Nanobody variants against the iron transporter FeoA

The nanobody covers a surface of Paraclostridium FeoA made up of strand residues, part of a helix and the neighbouring loops. Aromatic and aliphatic side chains lie there among charged ones.

Target sequence: MSVNKLSIGSSGIVDYIFGENDFTRRLLALGCIEGTKITVKKIAPLGDPIIVNFRGFDIALRKKEAEYIKIK

Starting nanobody sequence: ELQLVESGGGLVQAGGSLTVSCAASGFTFSSVVMGWSRQAPGKERELVAAISSGGRTNYADTVKGRFTISRDNAKNTLYLQMNSLKPEDTAMYYCAKLTSRYGEDTAYWGQGTQVTVSG

Co-folded model of the target and the binder:
């Protein structure tokens, strides 16, 4: 399951990042790693962007960017 | 020390099949997410398959339905069965450890095994 499948206000525990690019490397550098709790705070009306929080960071994700983040 | 050693690559005809393997050491294999990446000449590296510690699999759309990732935790070995091979599957194939900790890269790679699909 990926982060883009979570509903507003829901949380998941990060399993791993399925991707190899500058964006996925940035997620890891911010601590979006196995075991990190990630929460969907808002979803824009068109389903994109998705605002998530982890480790105190609020980050806007495009739908495809949220798909990189696999949830346990 | 962490080591990943890929093998089983070779030359294969379009439409054919091939299995590549990865021998892993230096970490608790059964507890990590493992994957396969590939890089063709002039292209960026692409993660094509991953398998969780619990056996849950994910595939890139470009290989879904043709490739199967599996693991043998008793032998610390990761596999990629490639069926219905196409010339565009020609690449160096790399085994990857995908479970990361803070301060580490996303993945750790072996030296790769070449798969060449002709014709």
């Amino acid at each position: 399951m990926s982060v883009n499948k979570l509903s507003i206000g829901s949380s998941g525990i990060v399993d791993y990042i399925f991707g190899e690019n500058d964006f996925t490397r940035r997620l890891l550098a911010l601590g979006c790693i196995e075991g990190t709790k990630i929460t969907v705070k808002k979803i824009a009306p068109l389903g994109d962007p998705i605002i998530v929080n982890f480790r105190g960071f609020d980050i806007a994700l495009r739908k495809k960017e949220a798909e990189y983040i696999k949830i346990k | 020390e962490l080591q990943l050693v890929e093998s089983g690559g070779g030359l294969v005809q379009a439409g054919g099949s091939l299995t590549v393997s990865c021998a892993a050491s230096g970490f608790t294999f059964s507890s990590v997410v493992m994957g396969w990446s590939r890089q063709a000449p002039g292209k960026e590296r692409e993660l094509v398959a991953a398998i969780s510690s619990g056996g849950r699999t994910n595939y890139a759309d470009t290989v879904k339905g043709r490739f199967t990732i599996s693991r043998d935790n008793a032998k610390n070995t990761l596999y990629l069965q490639m069926n219905s091979l196409k010339p565009e599957d020609t690449a160096m194939y790399y085994c990857a450890k995908l479970t990361s900790r803070y301060g580490e890269d996303t993945a750790y790679w072996g030296q790769g095994t070449q798969v060449t699909v002709s014709g």

All structures and binding effects here are model predictions, and experiments might show otherwise. Residues are numbered sequentially along each chain, with no antibody scheme.

In the starting design, binder Val33 in CDR1 rests on target Tyr16, and binder Ala50 in CDR2 meets target Tyr16 and Phe18. Binder Asn58 hydrogen-bonds to target Tyr16 and lies against Phe18 and Lys70. From the binder's framework, Ser37, Leu47 and Trp109 gather around target Glu20, with Leu47 also reaching Phe18.

Trial 1. With Val33Met in the binder, predicted binding falls sharply. Valine rests on target Tyr16, whereas the methionine variant cannot be placed reliably on the target. The longer side chain may not fit beside the ring. The starting design is kept.

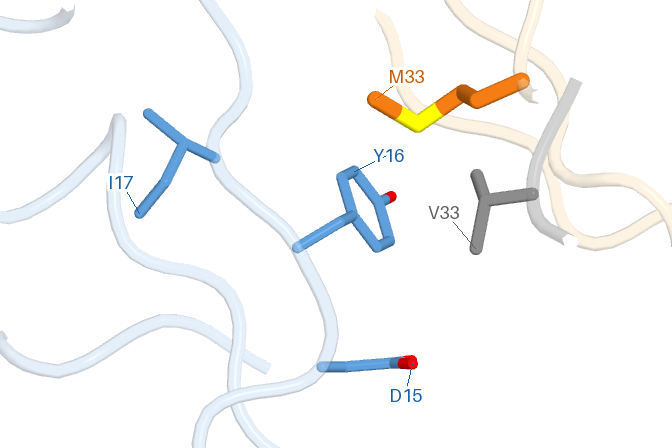
Val33Met near target Asp15, Tyr16 and Ile17, with the old side chain gray, the new one orange and target residues blue. In every panel, a dashed line is a polar contact in that particular model; a bond that most other predictions lack is treated as absent in the text.

Trial 2. The model says Ala50Ser greatly weakens the interface. Alanine sets its methyl group against target Tyr16 and Phe18, and with serine no dependable arrangement emerges. A hydroxyl probably suits this aromatic patch poorly, since it must shed water to enter. Alanine stays.

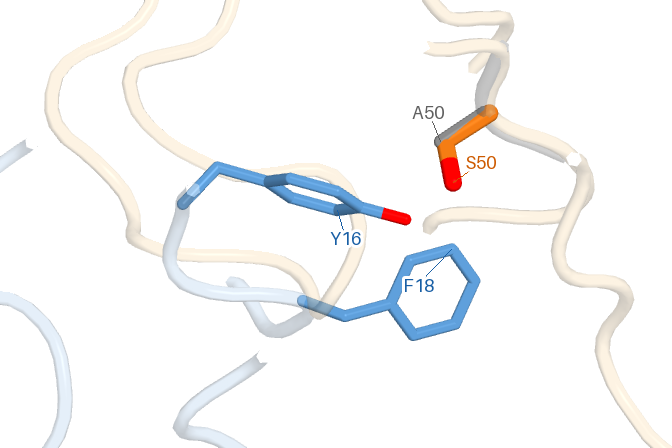
Ala50Ser, overlaid on the earlier design's pose, with target Tyr16 and Phe18.

Trial 3. If Leu98Ser is applied to the binder's CDR3, binding is expected to drop steeply. The leucine has no lasting contact with the target, and the variant's placement is uncertain, so contacts do not explain the loss. A hydrophobic side chain may support the loop's shape, and leucine is retained.

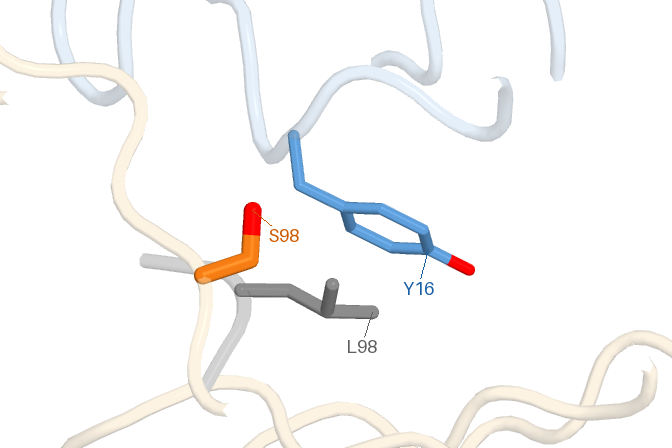
Leu98Ser, overlaid on the earlier design's pose, with target Tyr16.

Trial 4. If Ser100Glu/Tyr102Asp is introduced, the predicted verdict is severe impairment. In the starting CDR3, Ser100 grazes target Leu28, Ile33 and Glu34, while Tyr102 brushes target Ala29, Ile33 and Arg55. The doubly acidic variant finds no convincing position and is dropped. This trial alone cannot divide the blame.

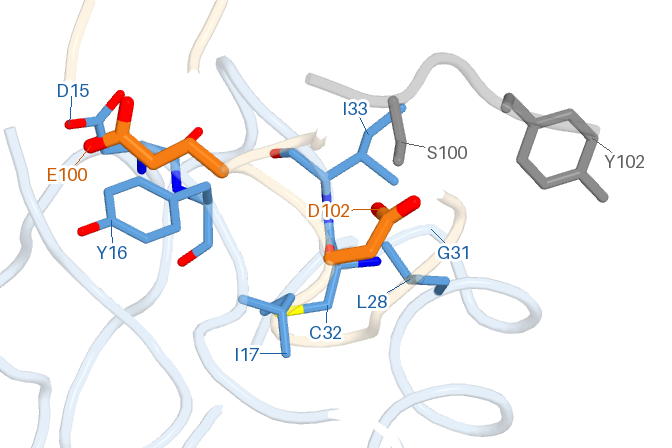
Ser100Glu/Tyr102Asp, overlaid on the earlier design's pose, with target residues including Tyr16, Leu28 and Ile33.

Trial 5. With Leu98Tyr/Thr106Ile, computed binding goes down. Neither original CDR3 residue touches the target consistently, and the variant has no reliable placement, so the contacts offer no explanation. Either enlarged side chain could disturb the loop, and neither is kept.

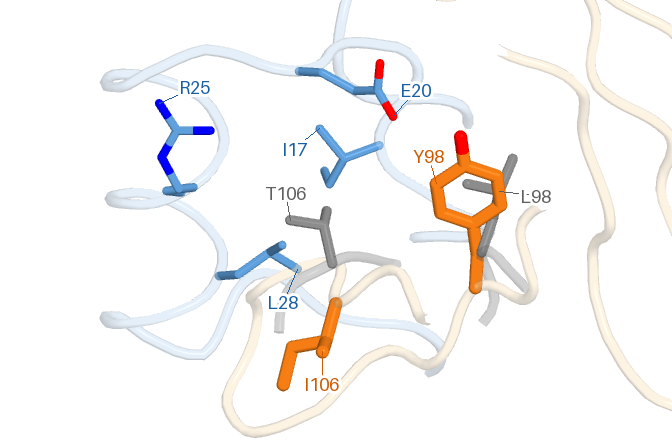
Leu98Tyr/Thr106Ile, overlaid on the earlier design's pose, with target Ile17, Glu20, Arg25 and Leu28.

Trial 6. According to the model, Ser100Glu alone greatly weakens the interface. Serine's light contacts with target Leu28, Ile33 and Glu34 give way to an ill-defined complex, perhaps because glutamate is too long for this spot. The mutation could account for the loss in trial 4, leaving the effect of Tyr102Asp unknown. Serine stays.

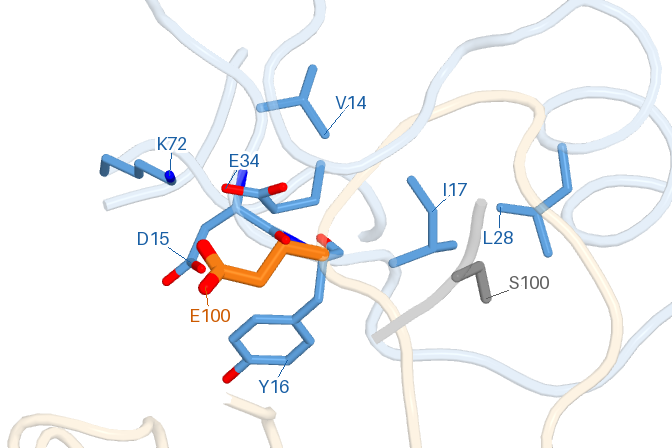
Ser100Glu, overlaid on the earlier design's pose, with target residues including Asp15, Leu28 and Glu34.

Trial 7. If the binder takes Ala50Tyr, predicted binding falls a long way. A phenol ring now needs room where a methyl group meets target Tyr16 and Phe18, and no trustworthy complex results. Crowding is the likely cause, and the mutation is set aside.

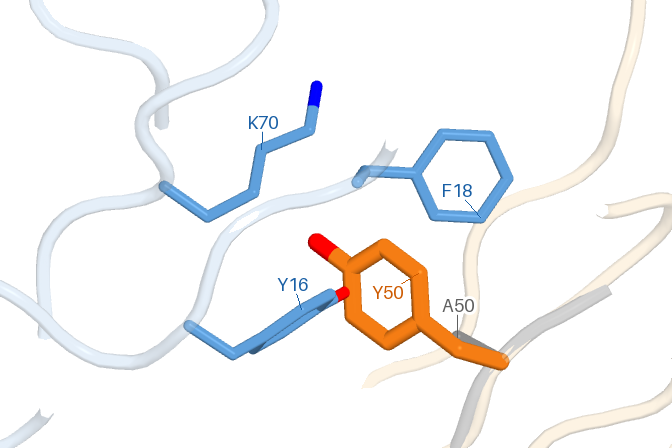
Ala50Tyr, overlaid on the earlier design's pose, with target Tyr16, Phe18 and Lys70.

Trial 8. With Ala50Ile introduced, the computed verdict is a large impairment. Isoleucine is nonpolar like alanine, yet the variant loses its defined seat on target Tyr16 and Phe18. Together with serine and tyrosine, this suggests that the position needs both small size and nonpolar character. The starting design remains the best design so far.

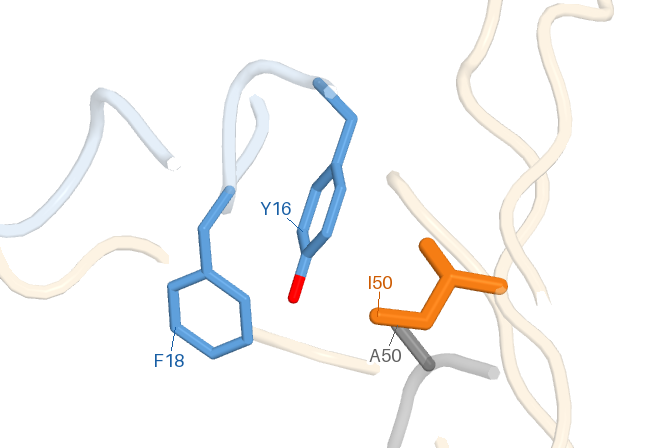
Ala50Ile beside target Tyr16 and Phe18.

Trial 9. With Thr99Pro, predicted binding rises sharply. Threonine in CDR3 only skims target Glu34, whereas proline sits against Leu28 in the target's helix. Binder Ser100 gains a backbone-to-backbone hydrogen bond with target Glu34, binder Arg101 forms a salt bridge to the same glutamate, and binder Arg56 meets target Asp15. Proline restricts the backbone, so it may hold the loop in a useful shape while supplying a nonpolar contact. It is carried forward.

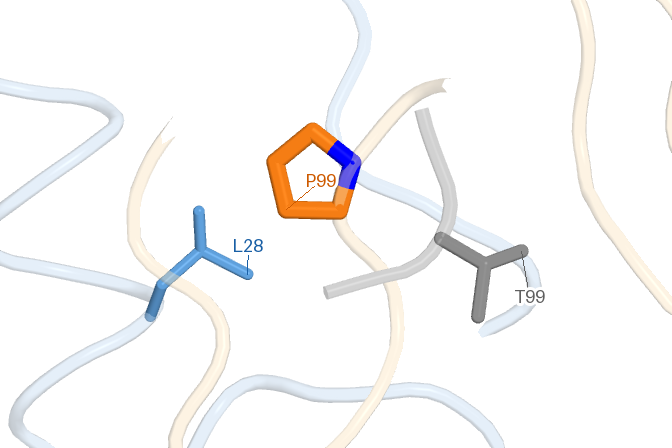
Thr99Pro with target Leu28, the old binder overlaid on the new pose.

Trial 10. The model says Tyr102Arg strengthens the interface. Tyrosine makes only glancing contact with target Ile33, and arginine lies near target Arg55. Like charges would ordinarily repel, so the contacts do not explain the gain. Arg102 joins Pro99 in the best design so far.

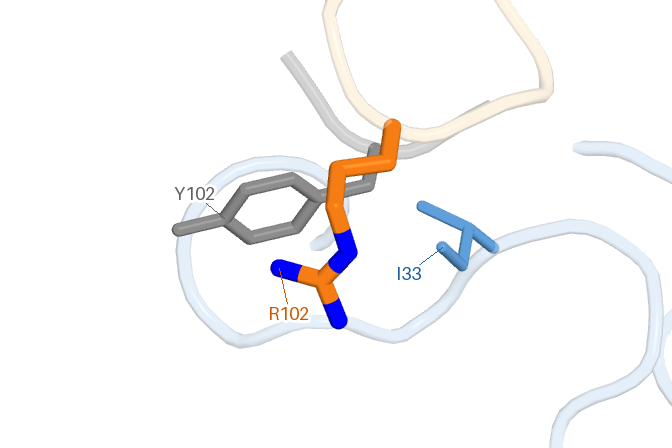
Tyr102Arg with target Ile33.

Trial 11. If Ser52Asn is applied to CDR2, binding is expected to go down. Asparagine keeps serine's contact with target Tyr16 and adds packing and a hydrogen bond with target Asp15. Binder Arg56, however, loses its packing and salbridge-forming contact with that aspartate, while also leaving the vicinity of target Lys72. The amide seems to displace a more valuable charged partner, and serine is kept.

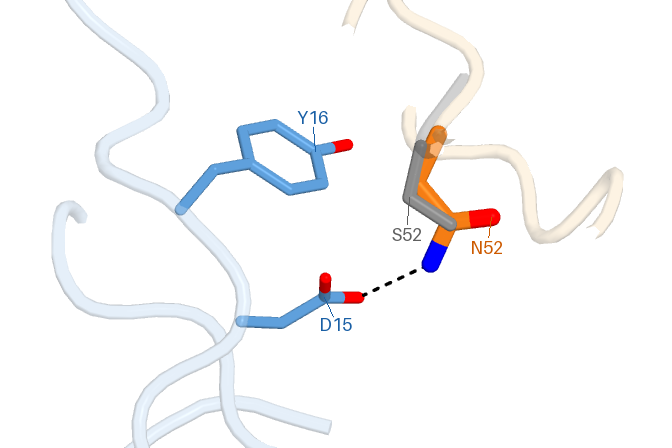
Ser52Asn beside target Asp15 and Tyr16.

Trial 12. If Asn58Met is introduced, the predicted result is severe impairment. This CDR2 asparagine hydrogen-bonds to target Tyr16 and lies against Tyr16, Phe18 and Lys70, while the variant has no settled orientation. Methionine lacks the amide, whose polarity and compact shape probably both help here. Asparagine stays.

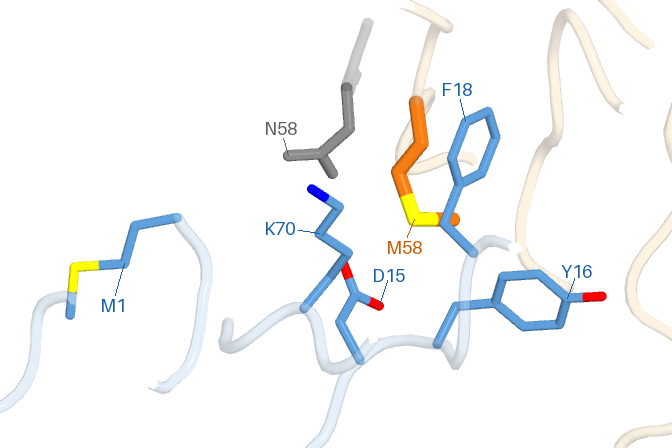
Asn58Met with target residues including Tyr16, Phe18 and Lys70.

Trial 13. With Arg56Tyr/Ser100Leu, modelled binding drops steeply. In CDR2, arginine's salt bridge to target Asp15 gives way to a tyrosine that just brushes target Tyr16. In CDR3, leucine rests on target Glu34 without serine's backbone hydrogen bond. Binder Arg101 loses its salt bridge to Glu34, and binder Trp109 leaves target Glu20 as the like-charged binder Asp105 approaches it. New contacts from binder Leu98 to target Tyr16 and binder Arg102 to target Gly31 apparently cannot compensate. Both mutations are dropped, their separate effects unresolved.

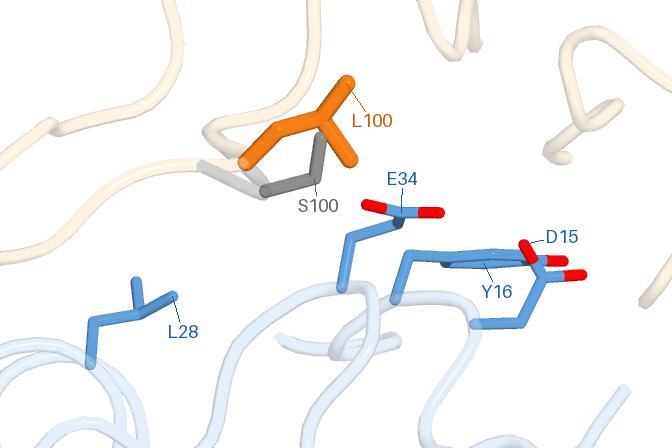
Ser100Leu with target Asp15, Tyr16, Leu28 and Glu34.

Trial 14. The model indicates that Ser100Tyr weakens the interface. Tyrosine preserves the backbone hydrogen bond with target Glu34 and adds packing against it, so the contacts leave the loss unexplained. Its bulk may strain the loop, and it is not adopted.

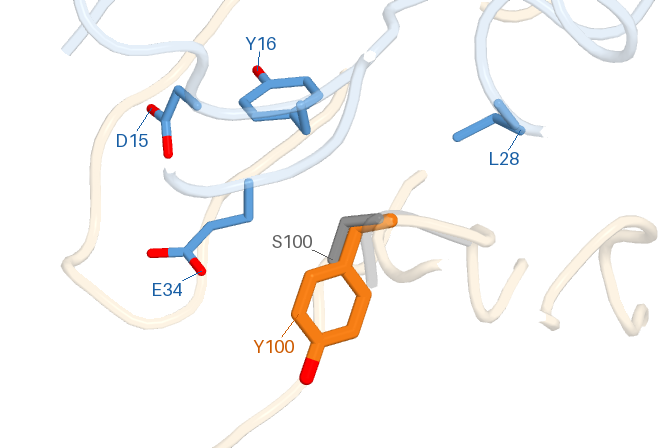
Ser100Tyr with target Asp15, Tyr16, Leu28 and Glu34.

Trial 15. If Leu98Gly is applied to the binder, predicted binding falls heavily. In the best design so far, leucine lies against target Glu20, whereas the glycine variant cannot be positioned with any certainty. Removing the side chain and freeing the backbone probably loosens CDR3, in keeping with the serine result at this position. Leucine stays.

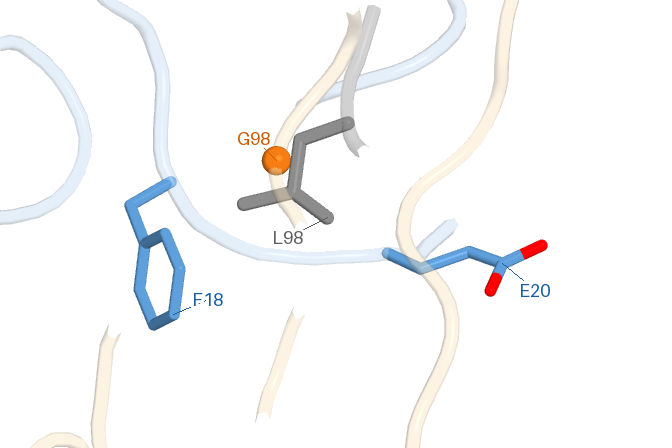
Leu98Gly with target Phe18 and Glu20.

Trial 16. If Leu98Ile/Ser100Asp is introduced, the computed verdict is improvement. Binder position 98 shifts its contact from target Glu20 to Tyr16, a more natural partner for an aliphatic group. Aspartate gives up serine's backbone bond to target Glu34 and only grazes Ile33. Binder Arg56 gains a backbone hydrogen bond to target Tyr16, binder Gly103 gains one to target Leu28, and binder Arg102 meets target Gly31. These seem to outweigh the lost links from binder Arg101 to target Glu34 and binder Trp109 to target Glu20. Both mutations are carried forward, though neither can be credited alone.

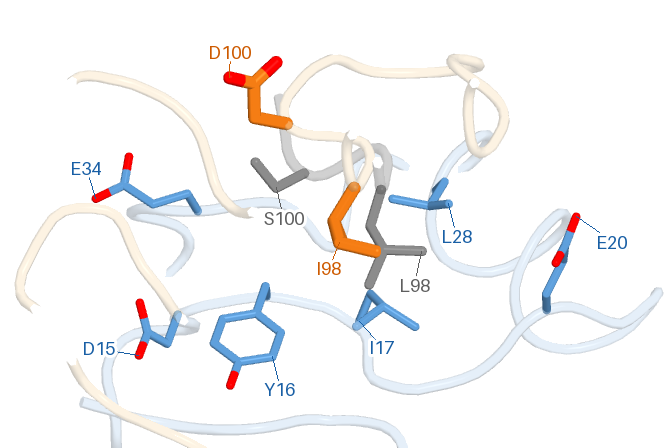
Leu98Ile/Ser100Asp with target residues including Tyr16, Glu20, Leu28 and Glu34.

Trial 17. With Pro99Tyr, predicted binding goes far down. Tyrosine still touches target Leu28, but target Tyr16 loses its backbone hydrogen bonds from binder Ala50 and Arg56 and its contact with binder Ile98. Touching the helix thus appears insufficient, and proline's compact, constrained ring may keep the wider interface aligned. Proline is retained.

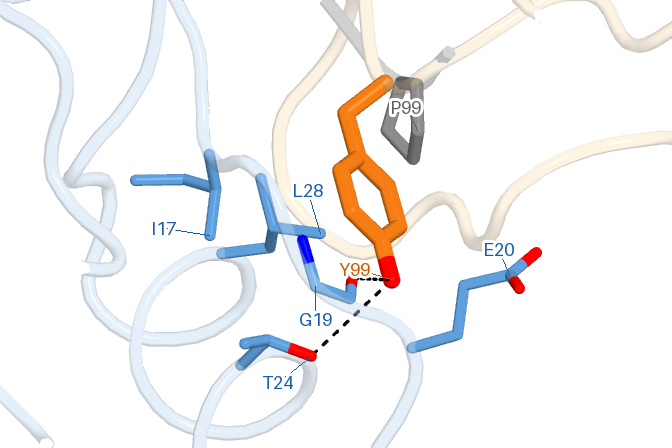
Pro99Tyr with target residues including Ile17, Thr24 and Leu28.

Trial 18. The model says Ser52Asn/Gly103Glu greatly weakens the interface. Asparagine again stays on target Tyr16 and bonds to Asp15, while glutamate loses glycine's backbone bond to target Leu28 and finds no lasting partner. Binder Arg56 stops packing against Asp15, and both it and binder Ala50 lose backbone bonds to Tyr16. Binder Ser37 and Leu47 regain contact with target Glu20. The loss exceeds that of trial 11, hinting at a cost for replacing glycine, although the parent designs differ. Neither mutation is kept.

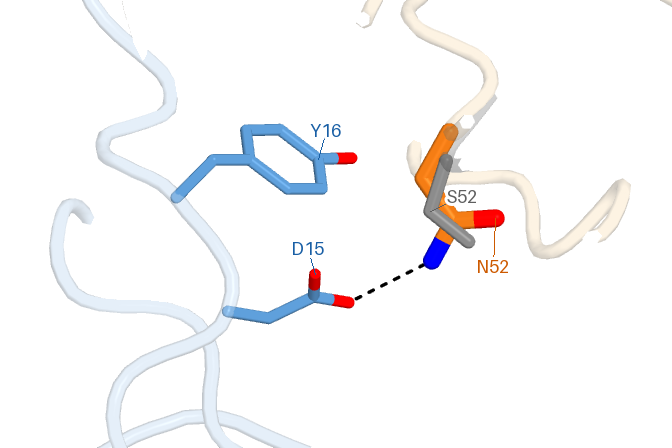
Ser52Asn with target Asp15 and Tyr16.

The best design overall is that of trial 16. It carries Leu98Ile/Thr99Pro/Ser100Asp/Tyr102Arg and is predicted to bind far better than the start, with a confidently modelled interface.

Final nanobody sequence: ELQLVESGGGLVQAGGSLTVSCAASGFTFSSVVMGWSRQAPGKERELVAAISSGGRTNYADTVKGRFTISRDNAKNTLYLQMNSLKPEDTAMYYCAKIPDRRGEDTAYWGQGTQVTVSG

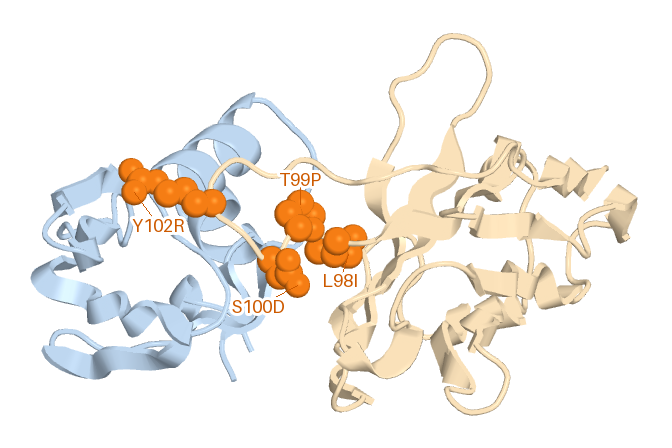
The whole final complex, with the target pale blue, the binder pale orange and side chains that differ from the start as orange spheres.

The predictions favor a binder fitted closely around target Tyr16 and Phe18. On the binder, that means a compact Val33, a tiny nonpolar Ala50, a small Ser52 and a hydrogen-bonding Asn58, with Leu47 alongside. Salt bridges flank this centre, from binder Arg56, Arg45 and Asp105 to target Asp15, Glu20 and Arg25 respectively, although none of these residues is mutated on its own.

In the binder's CDR3, the predictions favor a branched aliphatic residue at 98 and, above all, proline at 99 against target Leu28. They prefer arginine to tyrosine at 102, and they accept a short polar residue at 100, either serine or, together with Ile98, aspartate. Glycine at 103, whose backbone bonds to the target's helix, also appears worth keeping. They disfavor added bulk or polarity at 50, methionine at 33 or 58, an asparagine at 52 that competes for target Asp15, very small residues at 98, and long or bulky side chains at 99 and 100.